Design review of a minibinder against a DUF5071 domain-containing protein

The target was a DUF5071 domain-containing protein from Gammaproteobacteria, and the sequence used may represent a single domain of it. The site was a mostly helical surface that mixed hydrophobic and charged side chains.

Target sequence: MKKQQSGCGSGSVKGFSTGSLYGIYTMRLVPVDKFDDEACENMMAASNEDLVPYIDDLLECLQDLNWPIAGPVSERLSTLGVELVKPVLDVLNSDDDVWKYWIVSHFLYQVEKEVFQLCRFKLNSIKLHPTKGEVEEEVHDVVCELLLARKTA

Starting binder, a helical protein of 63 residues: MISRAEARRQARAIISEVAGEGSFREQRELEELVDIEALAALIERGRSRERLVEIVRAIRASR

This is the structural model for those sequences.
Amino acid sequence: MKKQQSGCGSGSVKGFSTGSLYGIYTMRLVPVDKFDDEACENMMAASNEDLVPYIDDLLECLQDLNWPIAGPVSERLSTLGVELVKPVLDVLNSDDDVWKYWIVSHFLYQVEKEVFQLCRFKLNSIKLHPTKGEVEEEVHDVVCELLLARKTA
Amino acid sequence: MISRAEARRQARAIISEVAGEGSFREQRELEELVDIEALAALIERGRSRERLVEIVRAIRASR
């Protein structure tokens, strides 16, 4: 799929910007591929409020933690607090078991205590009733490990 | 600064609002899913009630 963007990345312009304010408020905040260091640097420097609308898009950067930017994206995104709860639950409810694996085995160790606590019910659901894909892609295994590691969160 | 006891009362009020009137079973089920202490801690830190209501709605939708 072609995603060539210049000046306006695949992540939509958000926040306080209008079309006439592109140069002031229209920094690209969502990397378009694994080599998009510019968007990654912009994302790392942006305020939490500016990143909230892009949380879903930024979590997609974590579908493959072999990307050079995945570590920085994960670390920055993990500090966004309670706004992470719904997007994380959406990933855990998806059919993308590889994505779930990386979110559980890496990202959910980094989020603040209250975010983890508010997602724990869904992790317990996976522990008790994993799908076949969750077993085959080792999501069940890493959920059990995470729940033990953060049981007192 | 509110006390943790008051924060817990507010957390339960948020859960009750999301569960809706006359839905005692739904309130009980939602209280089992939503970590009251996490919600109370966020209330103590001044997170807006409206945002926390939206979070509890997301939890309800995700069960």
């Amino acid at each position: 799929m072609k995603k060539q963007q210049s000046g306006c990345g695949s992540g939509s312009v958000k926040g306080f910007s209008t079309g006439s304010l592109y140069g002031i408020y229209t920094m690209r905040l969502v990397p378009v591929d694994k080599f998009d260091d510019e968007a990654c640097e912009n994302m790392m420097a942006a305020s939490n409020e500016d990143l909230v609308p892009y949380i879903d898009d930024l979590l997609e950067c974590l579908q493959d933690l072999n990307w050079p930017i995945a570590g920085p994206v994960s670390e920055r995104l993990s500090t966004l607090g309670v706004e992470l709860v719904k997007p994380v639950l959406d990933v855990l409810n998806s059919d993308d078991d590889v994505w779930k694996y990386w979110i559980v085995s890496h990202f959910l160790y980094q989020v603040e205590k209250e975010v983890f606590q508010l997602c724990r019910f869904k992790l317990n659901s996976i522990k008790l009733h994993p799908t076949k894909g969750e077993v085959e892609e080792e999501v069940h295994d890493v959920v059990c490990e995470l729940l033990l590691a953060r049981k007192t969160a | 600064m509110i006390s943790r006891a008051e924060a817990r009362r507010q957390a339960r009020a948020i859960i009750s609002e999301v569960a809706g009137e006359g839905s005692f079973r739904e309130q009980r089920e939602l209280e089992e899913l939503v970590d009251i202490e996490a919600l109370a801690a966020l209330i103590e830190r001044g997170r807006s009630r409206e945002r926390l209501v939206e979070i509890v709605r997301a939890i309800r939708a995700s069960r």

On the target, the site comprised V82, E83, V85, K86, L89, N93, E114, Q117, L118, R120, F121 and K122 in helices, along with E112 in a loop. Throughout, residues numbered above 63 are the target's and the rest are the binder's. Each candidate was made from, and compared with, the best design up to that point, called the parent sequence. Every structure, and every gain, loss or tie described here, was computed rather than measured.

Candidate 1. L33→W changed a leucine in binder helix 2 that lay against target F121. The result was a poorer predicted binder, and the parent sequence was kept. Tryptophan still touched F121 but found no new partner, which suggested that its larger, stiffer ring added bulk where leucine already fitted well.

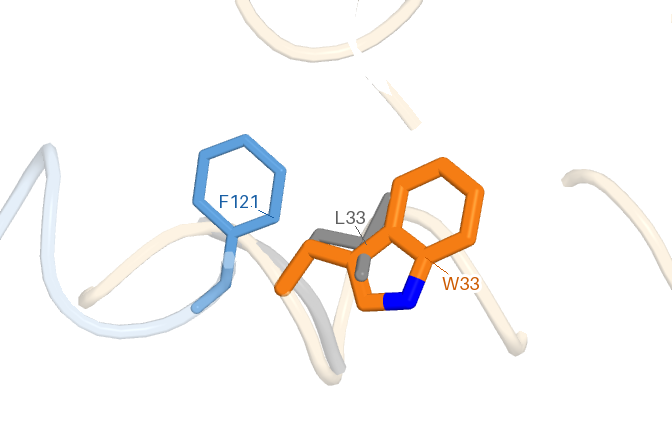
L33→W beside target F121, with the old side chain in gray, the new one in orange and the target in blue. Only one of the repeated predictions is pictured each time, with dashes for its possible hydrogen bonds; some don't hold up in repeat predictions, and the text doesn't count them.

Candidate 2. D35→I replaced a binder loop aspartate that touched target Q117 and formed a salt bridge with R120. The mutation was predicted to be very harmful and was dropped. No reliable binding arrangement emerged. Isoleucine could not pair with arginine, and it may also have disturbed the loop, since aspartate often steadies the backbone just ahead of a helix.

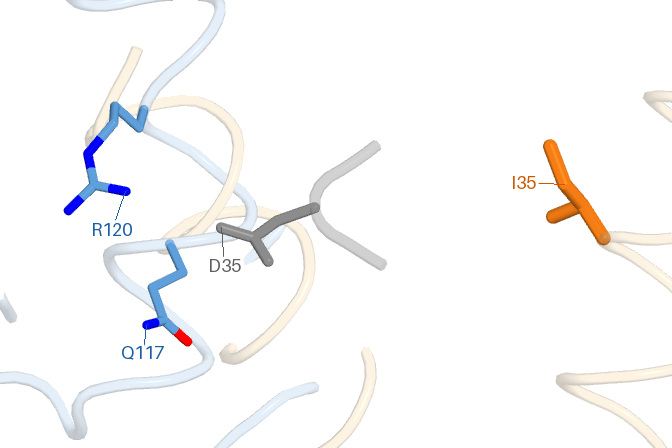
D35→I overlaid on the parent complex, with target Q117 and R120.

Candidate 3. S62→T altered a serine near the end of binder helix 4, in contact with target L89 and F121. This candidate was a poorer predicted binder and was set aside. Threonine kept those neighbors and also reached K122, so the contacts did not explain the decline. Its branch close to the backbone may have suited the helix end less well.

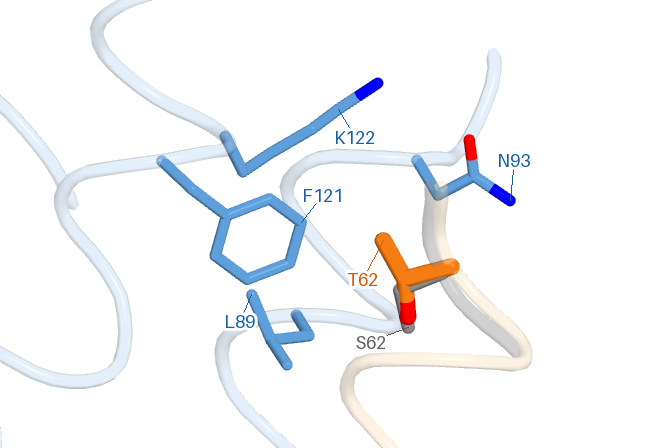
S62→T among target L89, N93, F121 and K122.

Candidate 4. Q27→R fell in binder helix 2, at a glutamine with no consistent contact with the target. It was predicted to be helpful, and this candidate became the parent sequence. The arginine made no lasting contact either. Any benefit was presumably indirect, perhaps through helix stability or pairing with the binder's own nearby glutamates.

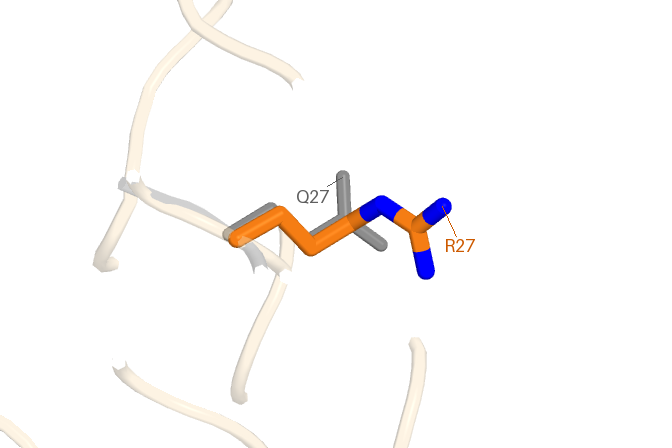
Q27→R, with no target residue near enough to be shown.

Candidate 5. L42→A shortened a leucine in binder helix 3 that rested against target V82 and E114. The candidate was a much poorer predicted binder and was discarded. Its position on the target could not be modelled with confidence. Removing most of the side chain probably left a gap in the hydrophobic packing beside V82.

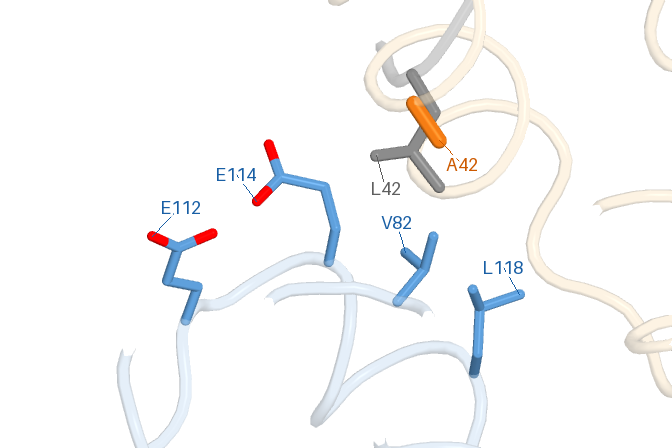
L42→A with target V82, E112, E114 and L118.

Candidate 6. D35→G removed the side chain of the binder loop residue that met target Q117 and paired with R120. Like the isoleucine, glycine was predicted to be very harmful, and it was not retained. Again there was no dependable model of the complex. Since having no side chain was also costly, the bulk of isoleucine could not be the whole explanation, and the loss of aspartate's polar interactions seemed the likelier common cause.

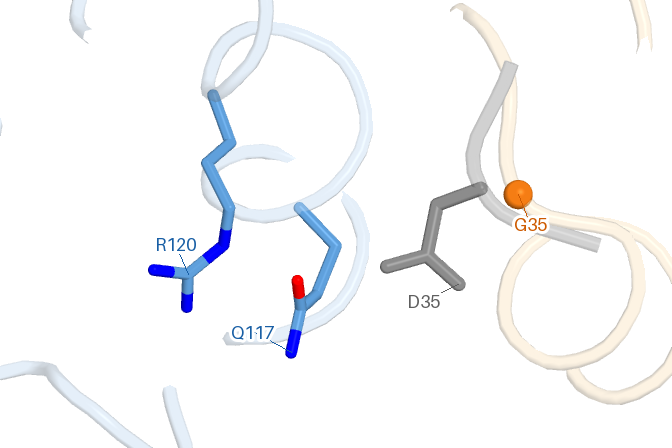
D35→G near target Q117 and R120.

Candidate 7. L42→I exchanged the binder leucine against target V82 and E114 for its isomer. This made a much poorer predicted binder, leaving the parent sequence unchanged. Isoleucine touched the same residues. Elsewhere, binder R47 gained a salt bridge with target E83, while binder L39 lost the contact it had with target L118 in the parent sequence. Branching nearer the backbone may have shifted how helix 3 sat. Taken with the alanine result, this implied that the position needed leucine's shape as well as its size.

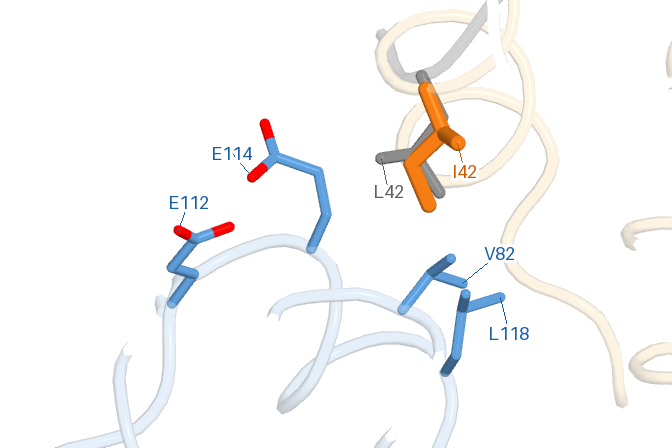
L42→I with target V82, E112, E114 and L118.

Candidate 8. R45→S replaced an arginine in binder helix 3 that formed salt bridges with target E112 and E114. The mutation was predicted to be harmless, but it offered no clear gain and was not carried forward. Serine had no persistent contact with the target. The salt bridges thus appeared dispensable, perhaps because water competes well for charged groups at the edge of an interface.

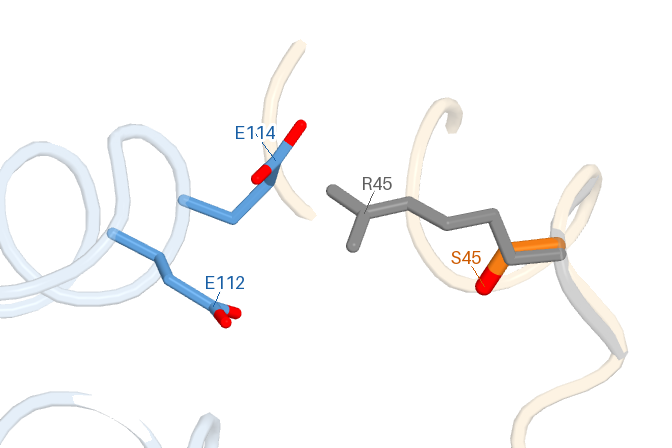
R45→S opposite target E112 and E114.

Candidate 9. I55→M changed an isoleucine in binder helix 4 that nestled against target V82 and V85. Methionine gave a far poorer predicted binder and was rejected. The candidate had no well-defined placement on the target. Although also hydrophobic, methionine is longer and more flexible, and it probably matched the valine surface less closely than compact isoleucine did.

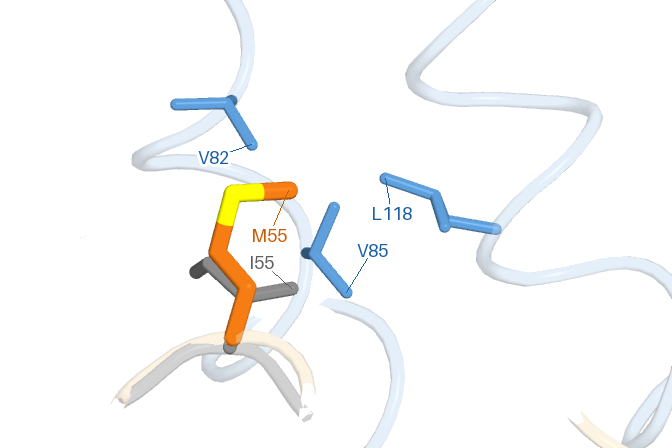
I55→M overlaid on the parent complex, with target V82, V85 and L118.

Candidate 10. R45→I returned to the binder arginine paired with target E112 and E114. The change was predicted to be strongly harmful, so the parent sequence stood. Isoleucine made no regular contact with the target, and binder L39 came away from target L118. Serine had given up the same salt bridges without penalty, so the trouble more likely lay with isoleucine itself, a branched, nonpolar group near the end of helix 3 and facing acidic residues.

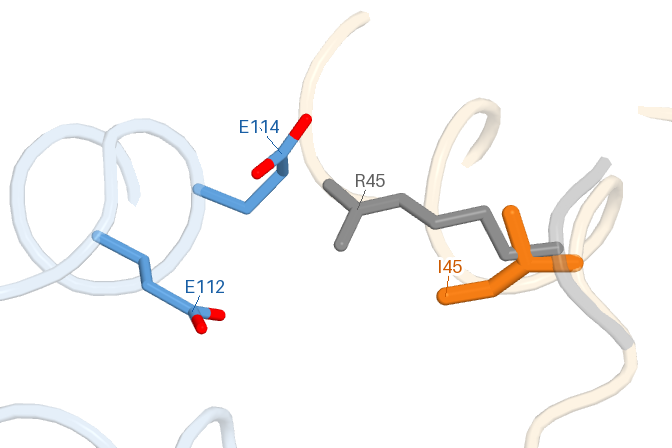
R45→I opposite target E112 and E114.

Candidate 11. R4→E reversed a charge in binder helix 1, at a residue that did not consistently touch the target. The candidate was a better predicted binder and became the parent sequence, now carrying Q27→R + R4→E. Glutamate likewise stayed clear of the target, so contacts gave no explanation. A negative charge near the start of a helix generally suits the helix dipole, and it may also have eased repulsion among this helix's arginines.

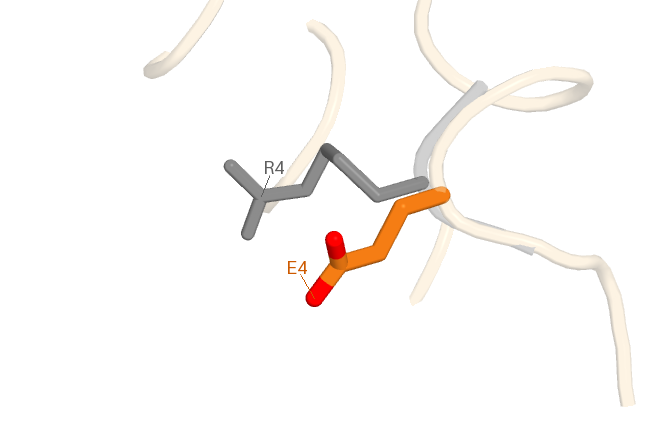
R4→E, with no target residue within range of the view.

Candidate 12. D35→I was tried on the updated parent sequence, in which the binder aspartate touched target Q117 but showed no steady salt bridge with R120. Once more the mutation was predicted to be very harmful and was dropped. The binding arrangement was again uncertain. Aspartate therefore seemed to supply more than a charge pair, possibly by shaping the loop leading into helix 3.

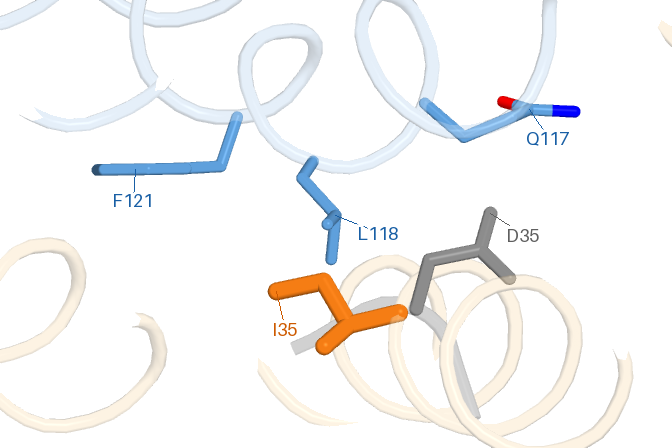
D35→I with target Q117, L118 and F121.

Candidate 13. A41→V enlarged an alanine in binder helix 3 that lay against target E114. A much poorer predicted binder resulted, and alanine was kept. Valine still touched E114, so the contacts alone did not account for the drop. Its extra methyl groups may have crowded the glutamate, and valine is also less favorable than alanine within a helix.

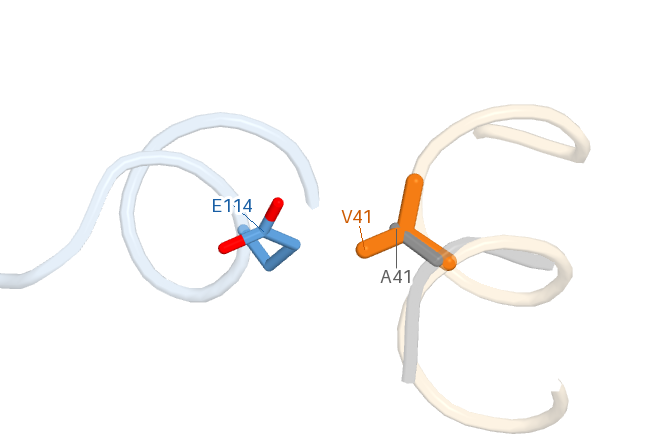
A41→V against target E114.

Candidate 14. R45→N put a neutral amide in place of the binder arginine that bridged to target E112 and E114. This was predicted to be very harmful and was not adopted. No trustworthy complex was obtained. Neither lost charge nor lost polarity could explain all the results at this position, as serine was tolerated and asparagine is polar. Both asparagine and isoleucine are bulkier than serine and branch earlier than arginine, which hinted at a shape restriction.

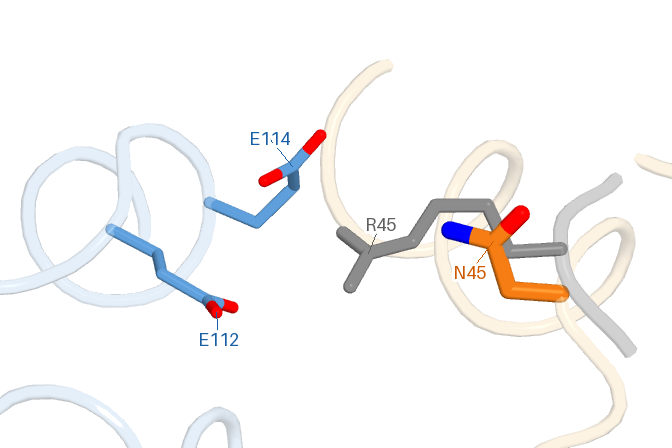
R45→N opposite target E112 and E114.

Candidate 15. I55→F introduced an aromatic ring where the binder isoleucine met target V82 and V85. The candidate was a much poorer predicted binder and went no further. As with methionine, its placement on the target was unreliable. Both replacements reach farther than isoleucine, suggesting a close fit that hydrophobicity alone could not satisfy.

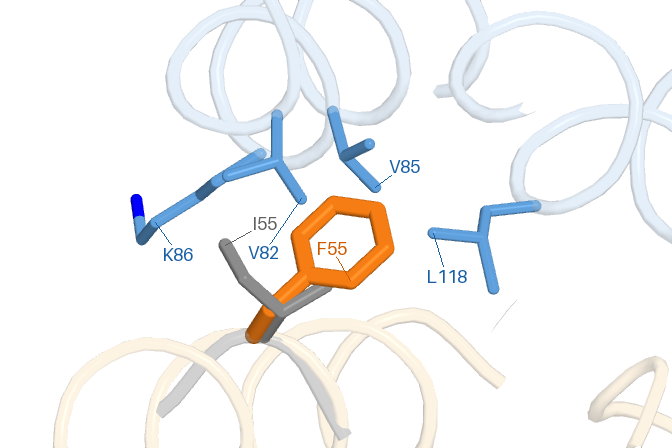
I55→F overlaid on the parent complex, with target V82, V85, K86 and L118.

Candidate 16. I59→R replaced an isoleucine in binder helix 4 that sat against target L118 and F121. Arginine was predicted to be severely harmful, and the parent sequence remained. The complex could not be modelled reliably. The mutation probably forced a long, charged side chain into a hydrophobic patch, near target R120 and K122, whose like charges offered no compensation.

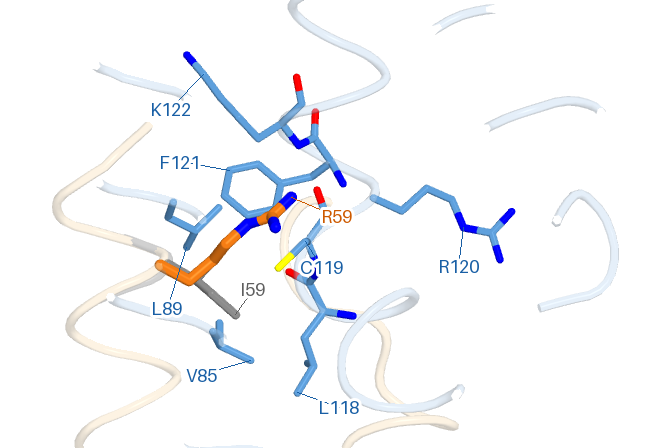
I59→R overlaid on the parent complex, with target V85, L89, L118, C119, R120, F121 and K122.

Candidate 17. R47→Q changed an arginine in the loop between binder helices 3 and 4, which in this parent sequence formed a salt bridge with target E83. The mutation was predicted to be helpful and joined Q27→R + R4→E in the new parent sequence. Glutamine gave up the salt bridge and lay against target V82 instead. The shorter side chain may have fitted better along the edge of the hydrophobic patch, while binder R51 still supplied a partner for E83.

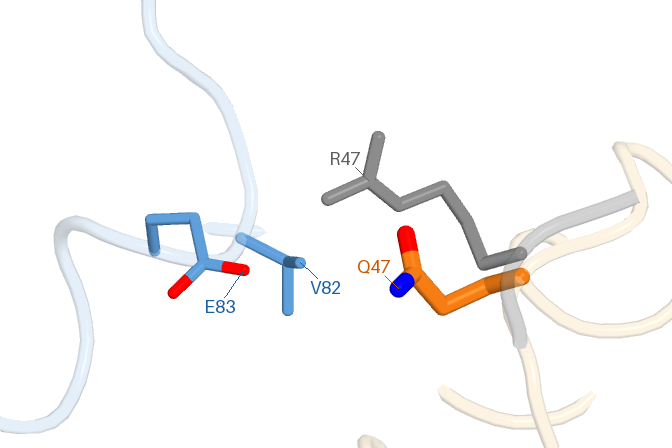
R47→Q beside target V82 and E83.

Candidate 18. Q47→E placed a negative charge on the binder loop residue now touching target V82. This was neither a better nor a poorer predicted binder to any clear degree, so glutamine stayed. Glutamate preserved the V82 contact, and binder R51 also came to touch V82. The two residues are nearly identical in shape, which suggested that fit mattered more here than charge.

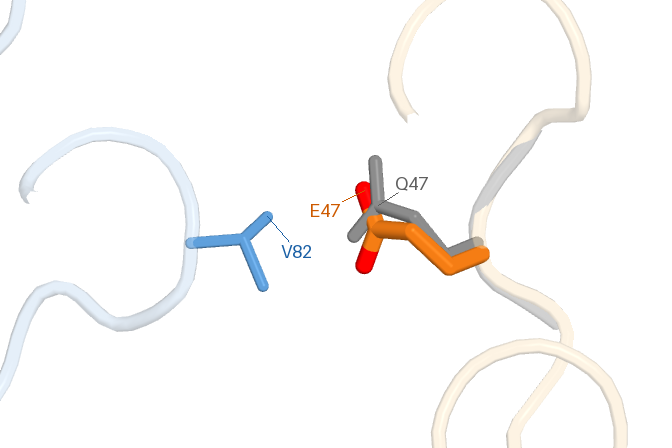
Q47→E beside target V82.

Candidate 19. A38→F enlarged an alanine in binder helix 3 that was tucked against target E114, Q117 and L118. Phenylalanine was predicted to be very harmful and was not kept. The ring touched the same residues, and binder R51 gained contact with target V82. However, binder D35, L39 and A41 lost their contacts with target Q117, L118 and E114, respectively. The ring most likely acted as a wedge, lifting this stretch of the binder off the surface.

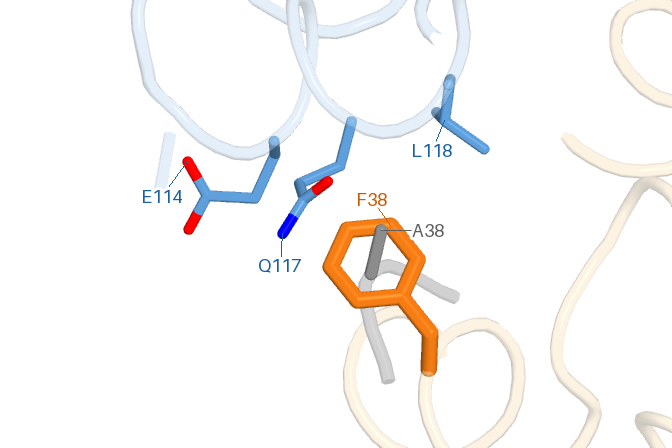
A38→F against target E114, Q117 and L118.

The best design overall was candidate 17, carrying R4→E + Q27→R + R47→Q. It was a far better predicted binder than the starting design, and its interface was modelled with confidence.

Final binder sequence: MISEAEARRQARAIISEVAGEGSFRERRELEELVDIEALAALIERGQSRERLVEIVRAIRASR

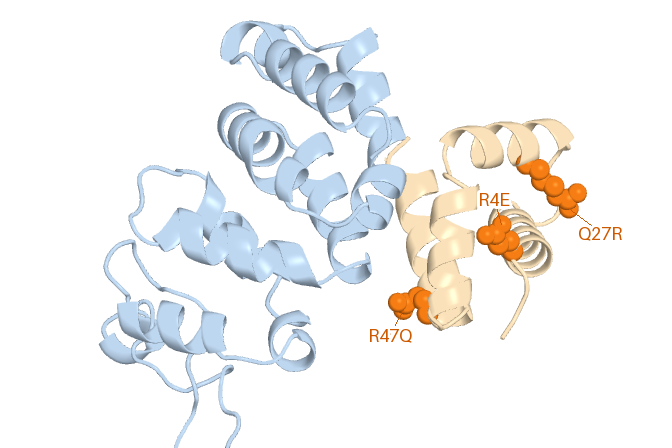
The whole final complex, with the target in pale blue, the binder in pale orange and the side chains that differ from the start as orange spheres.

For this target, the predictions favored closely fitted aliphatic side chains over the hydrophobic patch formed by V82, V85, L118 and F121. Binder L42 and I55 covered the valines, I59 met L118 and F121, and L33 flanked F121. Every replacement tried at those positions was unfavorable, even the conservative ones. Binder L39 was never mutated, but its contact with L118 disappeared in several much poorer predicted binders.

Small residues were favored where the helices approached closely, with binder A38 and A41 against the target's E114 region and S62 beside L89 and F121. Aspartate was preferred at binder position 35, next to target Q117 and R120. Other salt bridges appeared less important: position 45 accepted arginine or serine, though not isoleucine or asparagine, and position 47 did better with glutamine against V82 than with arginine paired to E83, with glutamate about equal to glutamine. Binder R51 against target E83 and A58 against K86 went untested.

The predictions argued against adding bulk at close contacts, shortening or reshaping L42, replacing D35 or putting a positive charge at position 59. They favored leaving the packed center intact and making changes at its rim or on binder surfaces away from the target, where the gains arose.